Side-chain swaps in a minibinder against ribose-phosphate diphosphokinase

The target is ribose-phosphate diphosphokinase: MPNIVLFSGSSHQDLSQRVADRLGLELGKVVTKKFSNQETSVEIGESVRGEDVYIIQSGCGEINDNLMELLIMINACKIASSSRVTASRAPISAKLVANMLSVAGADHIITMDLHASQIQGFFDIPVDNLYAEPAVLQWIRENITEWKNCIIVSPDAGGAKRVTSIADRLNVEFALIHKERKKANEVDRMVLVGDVKDRVAILVDDMADTCGTICHAADKLLSAGATKVYAILTHGIFSGPAISRINNASFEAVVVTNTIPQEDKMKHCSKIQVIDISMILAEAIRRTHNGESVSYLFSHVPL

The starting binder is: DDDDDRWRDAEGSFVLRLWIKLGDIDLPMRIPLNSFRQAKESLRRFRAGYRISRRKAREAGEDDDDEERYSFRYRITRE

Predicted starting complex, target first:
């Protein structure tokens, strides 16, 4: 049986180390260089011949740079005759990324909370889309004392399936916020469908970047009578004014997974709390290596 | 190409440099390899991917003749 060899790109070493620790492995040796002409070079520092290779690289920060690093690592391992190359990347936001991962030599992709627009035929190779929902449910039950008096809220109508799934599993109600579009020179307005009065409102979405929408949603929920507002997001990108907006908003907490590095952001925002998903990713890798189905992880947190 | 014939079976340190633009994606890469054959195989993979992605962009209505947004260049060197 081939051995697991786990490599980390430079974008999220902490997540990769947590996964390695969970699997009882050391991260494989790799050196990344960026040249003054903006070229990225990656050198794999050990043999991968005949091995089952997994590469973890977050889709955050300098997107082009981390994509180049991932592509080179995949290709280096494939050309060096590894038995299989699996790329773990979340989020994946562009269809052209999927093509490039495949042609570089990836045999399989693991991701989390993939956007629906990216699933439909963008991958010529198998993709396992993991879900944050089981970890989110566990976090809610363990960290929100009054969770039985909560309401799960989508900040837009497109999230209805996500919030109804969570609400059903907690046996609570859900609400939706949608923007009422105005003429070009008018401010969009938010309309709340559902009753949040005297409830703990929990906004849920797959990602937040600049956070304008979730902060506006929080204000709307409080004005409608919610007693507290949480936000729970799978991918906390938090670029531009995001941290400033969160600090000025009335969130009880803003909860994210560690698919994207959060340590530096937490230094400037005490409202950010992190759900570690490394055990989910480690179990997915173990199951993939052993030829087992990862479908158990769609509804359960391992261990 | 004269370099291709000279290096066909050569082993040693090779670098494939790729400069790929696909719309808003810009990928200037250096891929160190252990033989010319490996460099040619990597080049073949990335060129095929570029061609597929460019065709899909054209089918979606993008101007794939715009060299500021769509291009593929490469160079193989021996170190």
């Amino acid at each position: 049986m081939p051995n697991i060899v786990l490599f980390s790109g430079s974008s999220h070493q902490d997540l990769s180390q947590r996964v390695a620790d969970r699997l009882g492995l050391e991260l494989g040796k790799v050196v990344t260089k960026k040249f003054s002409n903006q070229e990225t070079s990656v050198e794999i520092g050990e043999s991968v011949r005949g091995e089952d290779v997994y590469i973890i690289q977050s889709g955050c920060g300098e997107i082009n740079d981390n994509l180049m690093e991932l592509l080179i690592m995949i290709n280096a391992c494939k050309i060096a005759s590894s038995s299989r190359v699996t790329a773990s990347r979340a989020p994946i936001s562009a269809k052209l990324v999927a093509n490039m991962l495949s042609v570089a030599g990836a045999d399989h992709i693991i991701t989390m909370d993939l956007h629906a627009s990216q699933i439909q035929g963008f991958f010529d190779i198998p993709v396992d889309n993991l879900y944050a929902e089981p970890a989110v449910l566990q976090w809610i039950r363990e960290n929100i004392t009054e969770w039985k008096n909560c309401i799960i809220v989508s900040p837009d109508a497109g999230g209805a399936k996500r919030v109804t799934s969570i609400a059903d599993r907690l046996n609570v109600e859900f609400a939706l916020i949608h923007k009422e579009r105005k003429k070009a020179n008018e401010v969009d307005r938010m309309v709340l469908v559902g009753d949040v009065k005297d409830r703990v409102a929990i906004l849920v979405d797959d990602m937040a970047d600049t956070c304008g929408t979730i902060c506006h949603a929080a204000d709307k929920l409080l004005s409608a009578g919610a007693t507290k507002v949480y936000a729970i997001l799978t991918h906390g990108i938090f670029s531009g004014p995001a941290i400033s907006r969160i600090n000025n908003a009335s969130f009880e907490a803003v909860v994210v997974t560690n698919t994207i590095p959060q340590e530096d952001k937490m230094k400037h925002c005490s409202k950010i709390q992190v759900i570690d998903i490394s055990m989910i990713l480690a179990e997915a890798i173990r199951r993939t290596h052993n030829g087992e189905s990862v479908s158990y992880l769609f509804s359960h947190v391992p261990l | 190409d004269d370099d291709d014939d000279r290096w066909r079976d050569a082993e040693g340190s090779f670098v494939l440099r790729l400069w790929i633009k696909l719309g808003d994606i810009d990928l200037p890469m250096r891929i160190p390899l252990n033989s010319f054959r490996q460099a040619k195989e990597s080049l073949r993979r990335f060129r095929a991917g570029y061609r597929i992605s460019r065709r899909k962009a054209r089918e979606a209505g993008e101007d794939d003749d715009d060299e500021e947004r769509y291009s593929f260049r490469y160079r193989i060197t021996r170190e």

All structures and effects on binding described here are computed predictions, not measurements.

The first mutant is S42→K, on the binder's second helix, where the serine hydrogen-bonds to target N75. The modelled interface deteriorates sharply. No reliable binding pose emerges, and a long, charged lysine probably cannot reproduce the serine's short-range bond.

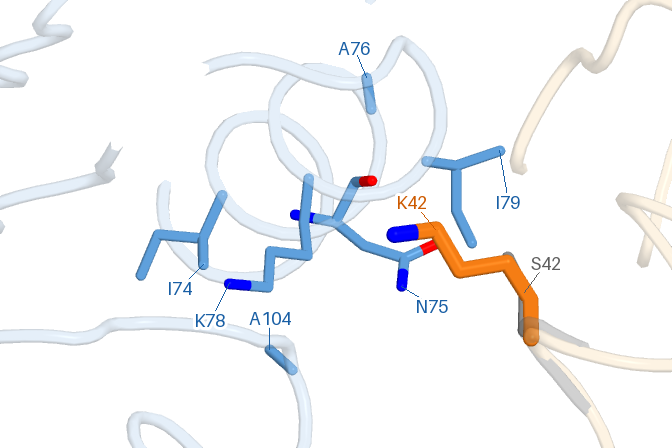
S42→K laid onto the earlier pose near target N75, K78 and I79, with the old side chain gray, the new one orange and the target's residues blue. In every panel, a dashed line is a polar contact in that particular model; only those that persist from model to model count as bonds in the text.

The next mutant is L22→K + S53→G + K56→F. Binder L22, on the first strand, rests against target M100, while on the second helix S53 hydrogen-bonds to target N99 and K56 grazes it. Here the modelled interface deteriorates, and the binder cannot be placed with confidence. Putting charge at a nonpolar contact and removing a hydroxyl are both plausible costs, but their effects cannot be separated.

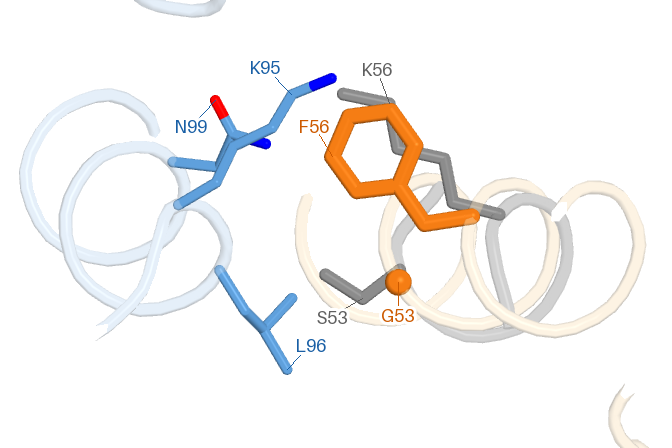
K56→F and S53→G beside target K95, L96 and N99.

F46→A alters a helix residue whose ring lies against target L71, N75, M100 and A104. Against the starting design, the modelled interface deteriorates. The pose becomes uncertain, presumably because a methyl group leaves most of this largely nonpolar patch uncovered.

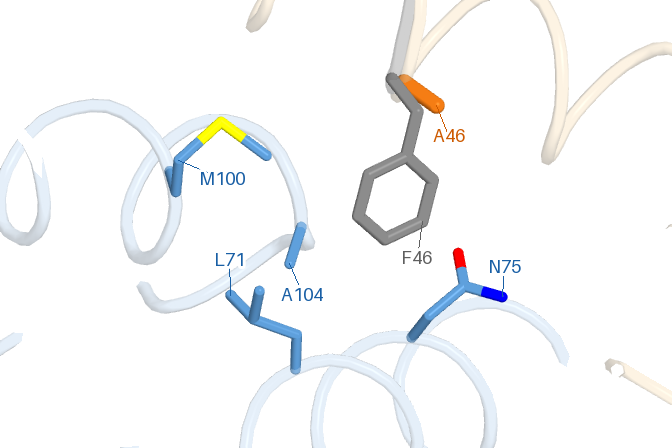
F46→A with target L71, N75, M100 and A104.

S42→L returns to the binder serine that bonds to target N75. The result is a deterioration of the modelled interface, with no dependable pose. Leucine is uncharged, so the difficulty at this position seems to go beyond charge, to added bulk or the missing hydroxyl.

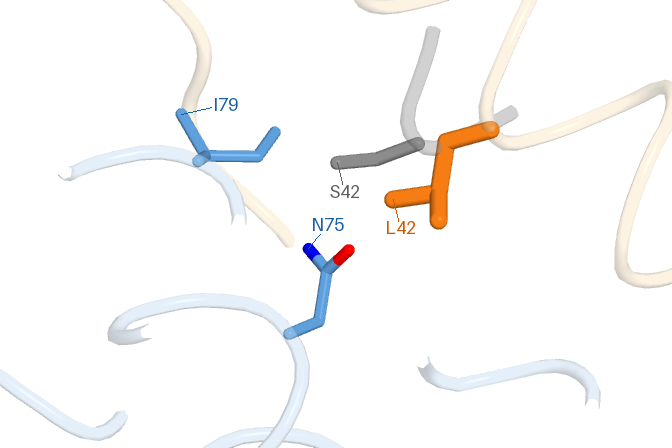
S42→L near target N75 and I79.

F46→H puts a different ring in place of the one touching target L71, N75, M100 and A104. The modelled interface deteriorates severely, more than with alanine, and the binder's placement is unresolved. Histidine is smaller and more polar than phenylalanine, and burying its nitrogens may cost more than leaving a gap.

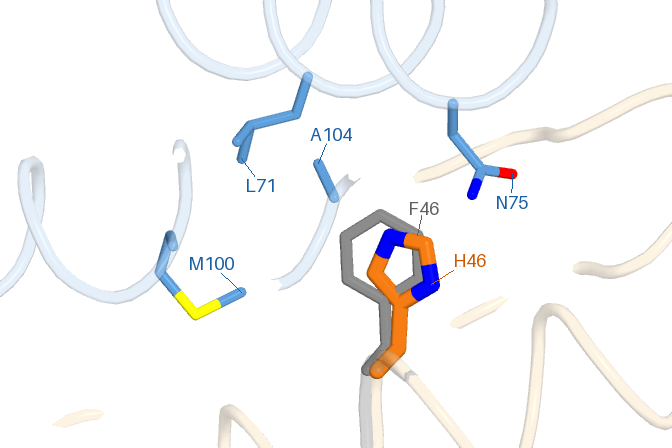
F46→H overlaid on the earlier pose, with target L71, N75, M100 and A104.

In M29→L + E41→L + K56→L, three binder positions become leucine. M29, on the second strand, contacts target M68, L71 and I72; helix residue E41 leans on target I79; and K56 lies at the edge of target N99. A large deterioration of the modelled interface follows, without a trustworthy pose. Branched leucine may fit poorly where flexible methionine sat, although either of the other swaps could be responsible.

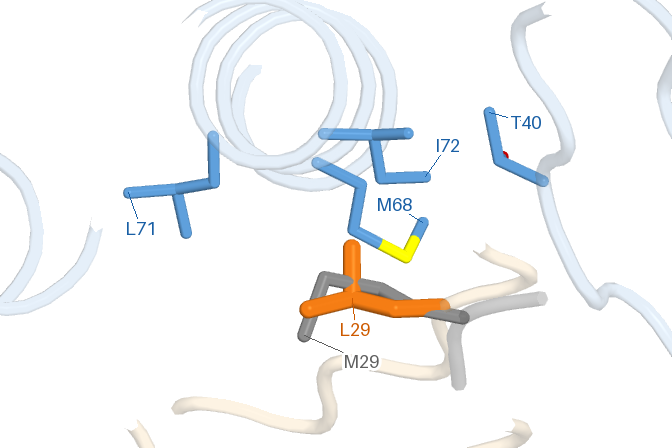
M29→L overlaid on the earlier pose, with target T40, M68, L71 and I72.

S42→R offers arginine in place of the binder's hydrogen-bond partner for target N75. The modelled interface deteriorates steeply, and no pose is convincing. Arginine has hydrogen-bond donors to spare, so the likely problem is geometry: like lysine and leucine, it is much larger than serine.

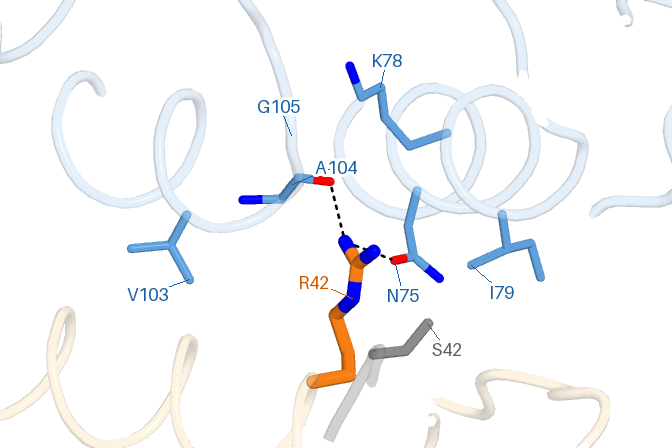
S42→R among target N75, K78, I79 and V103 to G105.

I25→L + D26→L changes adjacent residues on the binder's second strand. I25 contacts target L96, and D26 only skims target N64 and M68. The modelled interface improves greatly, and this mutant replaces the starting design as the current lead. L25 now lies against target L67, while L26 remains as peripheral as the aspartate was. Moving the branch point of residue 25 may let it settle better on the target's nonpolar helix surface, though neither swap is tested alone.

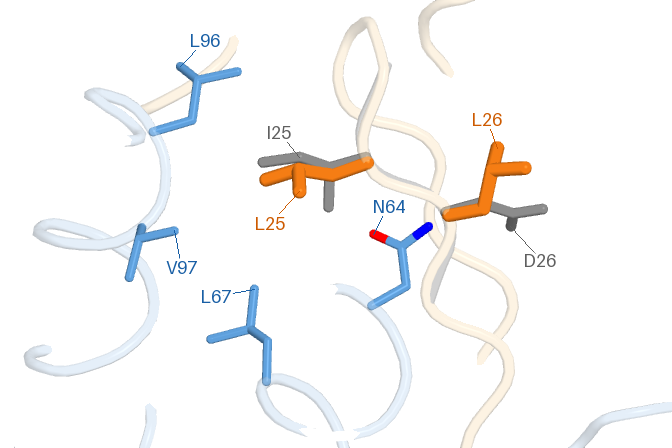
I25→L and D26→L with target N64, L67, L96 and V97.

Made from that lead, L26→Y + P32→D alters two marginal contacts of the same strand, L26 with target N64 and M68, and P32 with target S41 and V42. The modelled interface deteriorates. Y26 just brushes N64 and D32 gains a hydrogen bond to S41, but target E39 loses its hydrogen bond from binder W19 and its salt bridge with binder R30. The new bond appears to be a poor trade for those around E39.

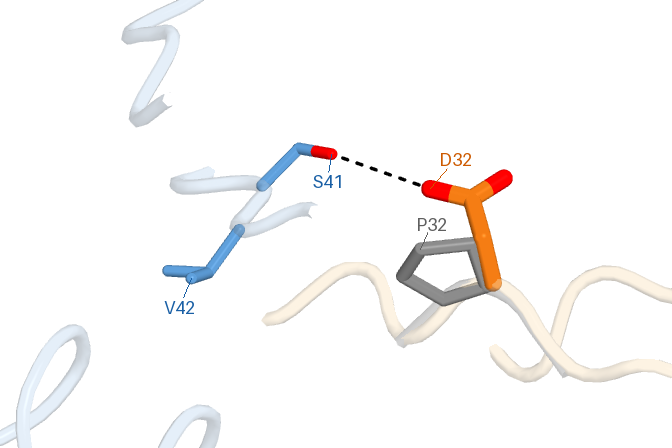
P32→D beside target S41 and V42.

The following mutant is L26→A + R45→D. Binder L26 has only slight contact with the target, whereas R45, on the second helix, lies along target K78 and hydrogen-bonds to the backbone of V103. This time the modelled interface deteriorates heavily, leaving no credible pose. Aspartate is short and cannot donate a bond to a backbone carbonyl, which makes it the likelier cause, though the alanine may contribute.

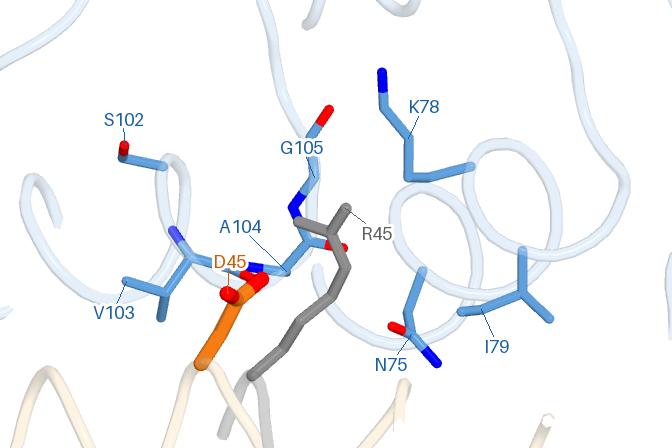
R45→D laid onto the earlier pose, near target K78 and S102 to G105.

M29→V + Q38→A + R45→F replaces the binder's contacts with target M68, L71 and I72 (M29), I79 (Q38), and K78 and V103 (R45). The modelled interface suffers a large deterioration, and the pose is again in doubt. Two side chains shrink and the third loses its ability to hydrogen-bond, so several losses may add together.

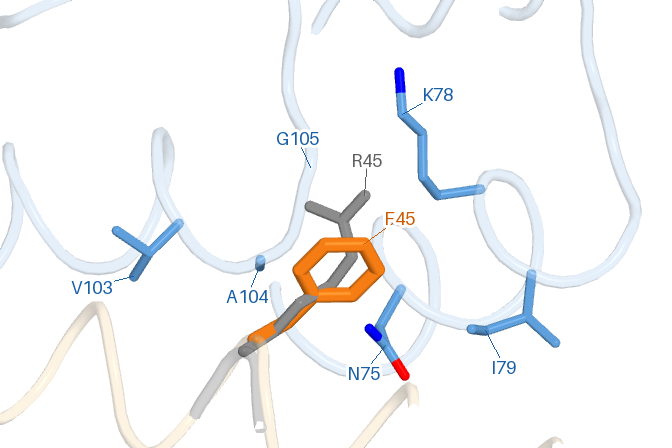
R45→F near target N75, K78, I79 and V103.

S42→A + R45→E + I52→F falls entirely on the binder's second helix, where S42 bonds to target N75, R45 bonds to the backbone of V103, and I52 sits against N99. Relative to the current lead, the modelled interface deteriorates drastically. The binder finds no well-defined position. Losing both hydrogen bonds is a reasonable explanation, but the larger ring at 52 cannot be excluded.

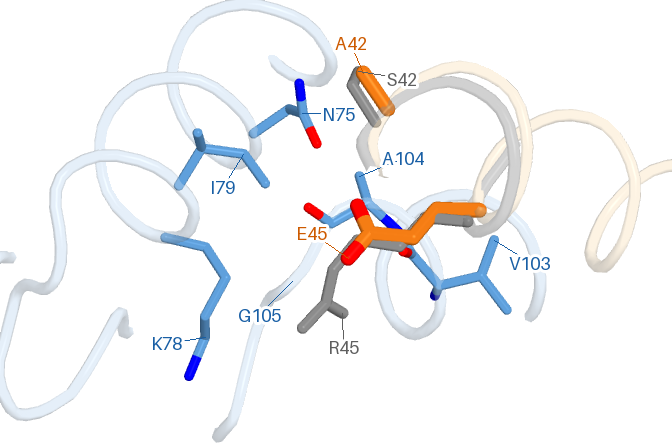
R45→E and S42→A overlaid on the earlier pose, with target N75, K78, I79 and V103.

A48→E changes a residue of the same helix that has no persistent contact with the target. The modelled interface improves, making this mutant the current lead. The glutamate makes no lasting contact either, so the contacts do not explain the gain. An indirect effect on the binder's helix or surface charge is possible.

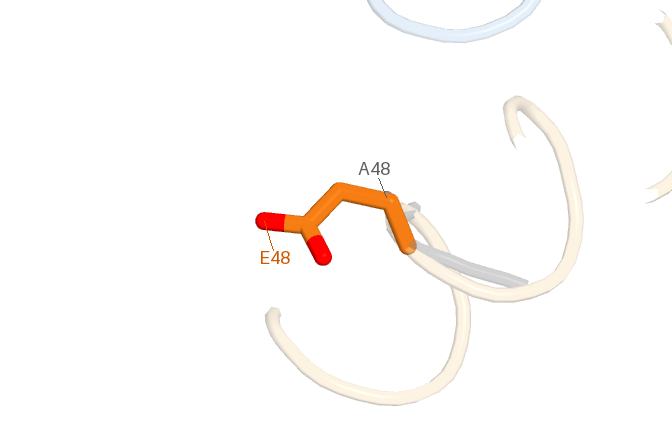
A48→E, with no target residue close enough to be drawn.

Next comes L26→D + S53→T + D64→P. Binder L26 grazes target N64 and M68, S53 hydrogen-bonds to target N99, and the binder's D64 lies in a loop without stable target contact. The modelled interface improves, and all three swaps pass into the current lead. D26 is still marginal, T53 keeps the bond to N99, and P64 makes no steady contact. Threonine retains the hydroxyl and proline may stiffen the loop, but no single swap can take the credit. The return to aspartate suggests that the earlier large gain owed more to L25 than to L26.

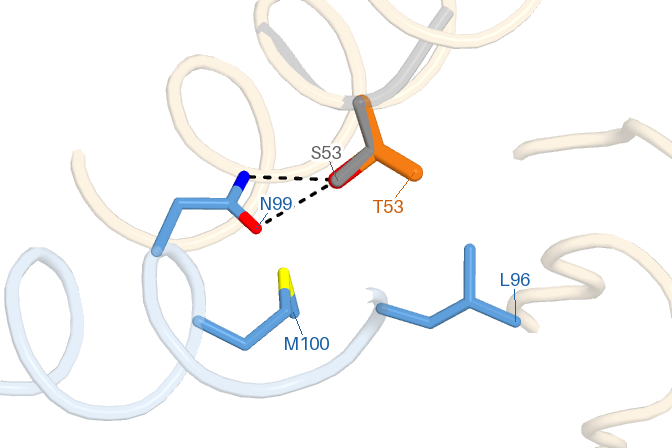
S53→T with target L96, N99 and M100.

L27→Y changes a residue on the binder's second strand that nestles against target L67 and M68. The modelled interface deteriorates by a wide margin. Tyrosine keeps those neighbours and also reaches target N64 and L71, and binder D26 gains a backbone hydrogen bond to N64. However, binder M29 loses touch with L71, and binder W19 no longer lies against target E39. The larger ring probably displaces neighbours that were already well fitted.

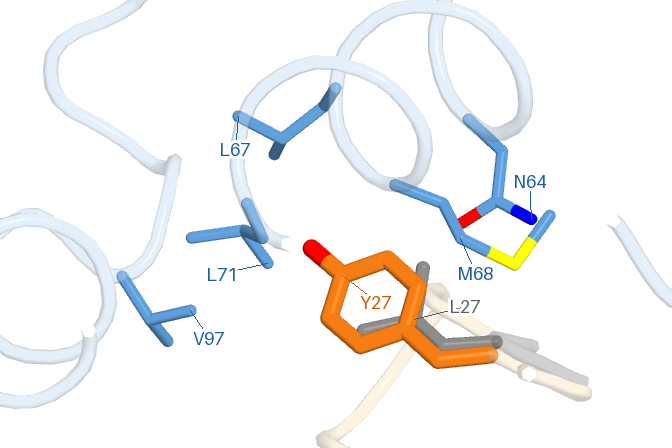
L27→Y among target N64, L67, M68, L71 and V97.

In D26→F + L33→W + R45→T, binder D26 starts on the fringe of target N64 and M68, strand residue L33 touches target I79, and R45 both contacts V103 and bonds to its backbone. The modelled interface deteriorates. F26 stays peripheral, W33 covers target A76 as well as I79, and T45 bonds to N75 instead of V103. Binder K56 gains a hydrogen bond to target N99 and a salt bridge with D124, and binder R30 gains a backbone hydrogen bond to target S41. Yet binder W19 and R30 no longer press against target E39, and binder M29 again leaves L71. The new contacts seem not to repay those lost.

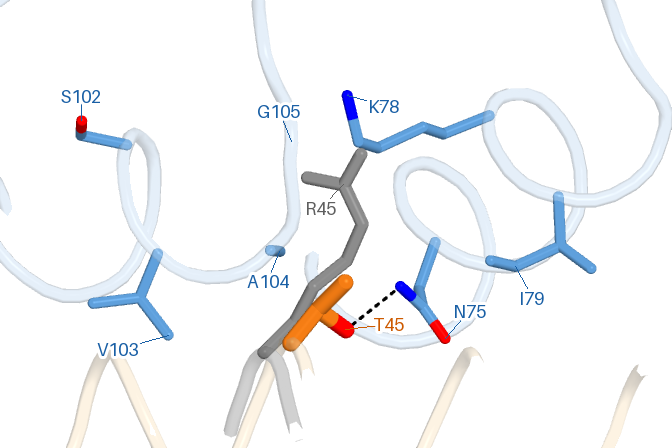
R45→T near target N75, K78, I79 and V103.

The best design overall carries I25→L + A48→E + S53→T + D64→P, with position 26 back to aspartate. Its modelled interface is confidently placed and greatly improved over the start.

Its sequence is: DDDDDRWRDAEGSFVLRLWIKLGDLDLPMRIPLNSFRQAKESLRRFREGYRITRRKAREAGEDPDDEERYSFRYRITRE

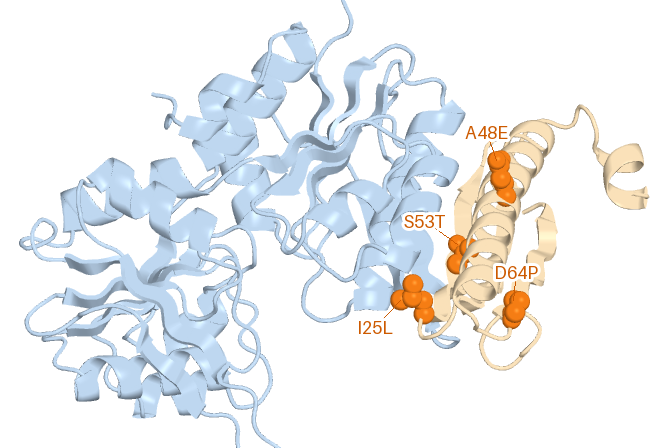
The final complex, with the target pale blue, the binder pale orange and the side chains that differ from the start as orange spheres.

The predictions favor a binder that pairs a strand with the target's strand and covers the neighbouring helices with closely fitted side chains. Binder P28 and R30 make backbone hydrogen bonds to target T40, while R17 and R30 form salt bridges with target E39 and W19 hydrogen-bonds to it. Mutants that disturb these E39 contacts fare worse, even when they add contacts elsewhere.

Over the nonpolar surface of target L67, M68, L71, I72 and M100, the predictions favor leucine at binder positions 22, 25 and 27, methionine at 29 and phenylalanine at 46. Binder I31 and L33 extend this cover to target I72 and I79. Single swaps argue against tyrosine at 27 and against alanine or histidine at 46, whereas the evidence for L22 and M29 comes only from combined swaps.

The favored polar residues are a small serine at binder position 42 for target N75, arginine at 45 for the backbone of V103, and a hydroxyl-bearing side chain at 53 for N99. Long or bulky replacements at 42 are best avoided, and every mutant lacking R45 deteriorates, though always with other swaps present. Binder position 26 appears to tolerate either aspartate or leucine, and glutamate at 48 is favored without steadily touching the target. Throughout, the predictions reward preserving the fit of these contacts more than adding new ones.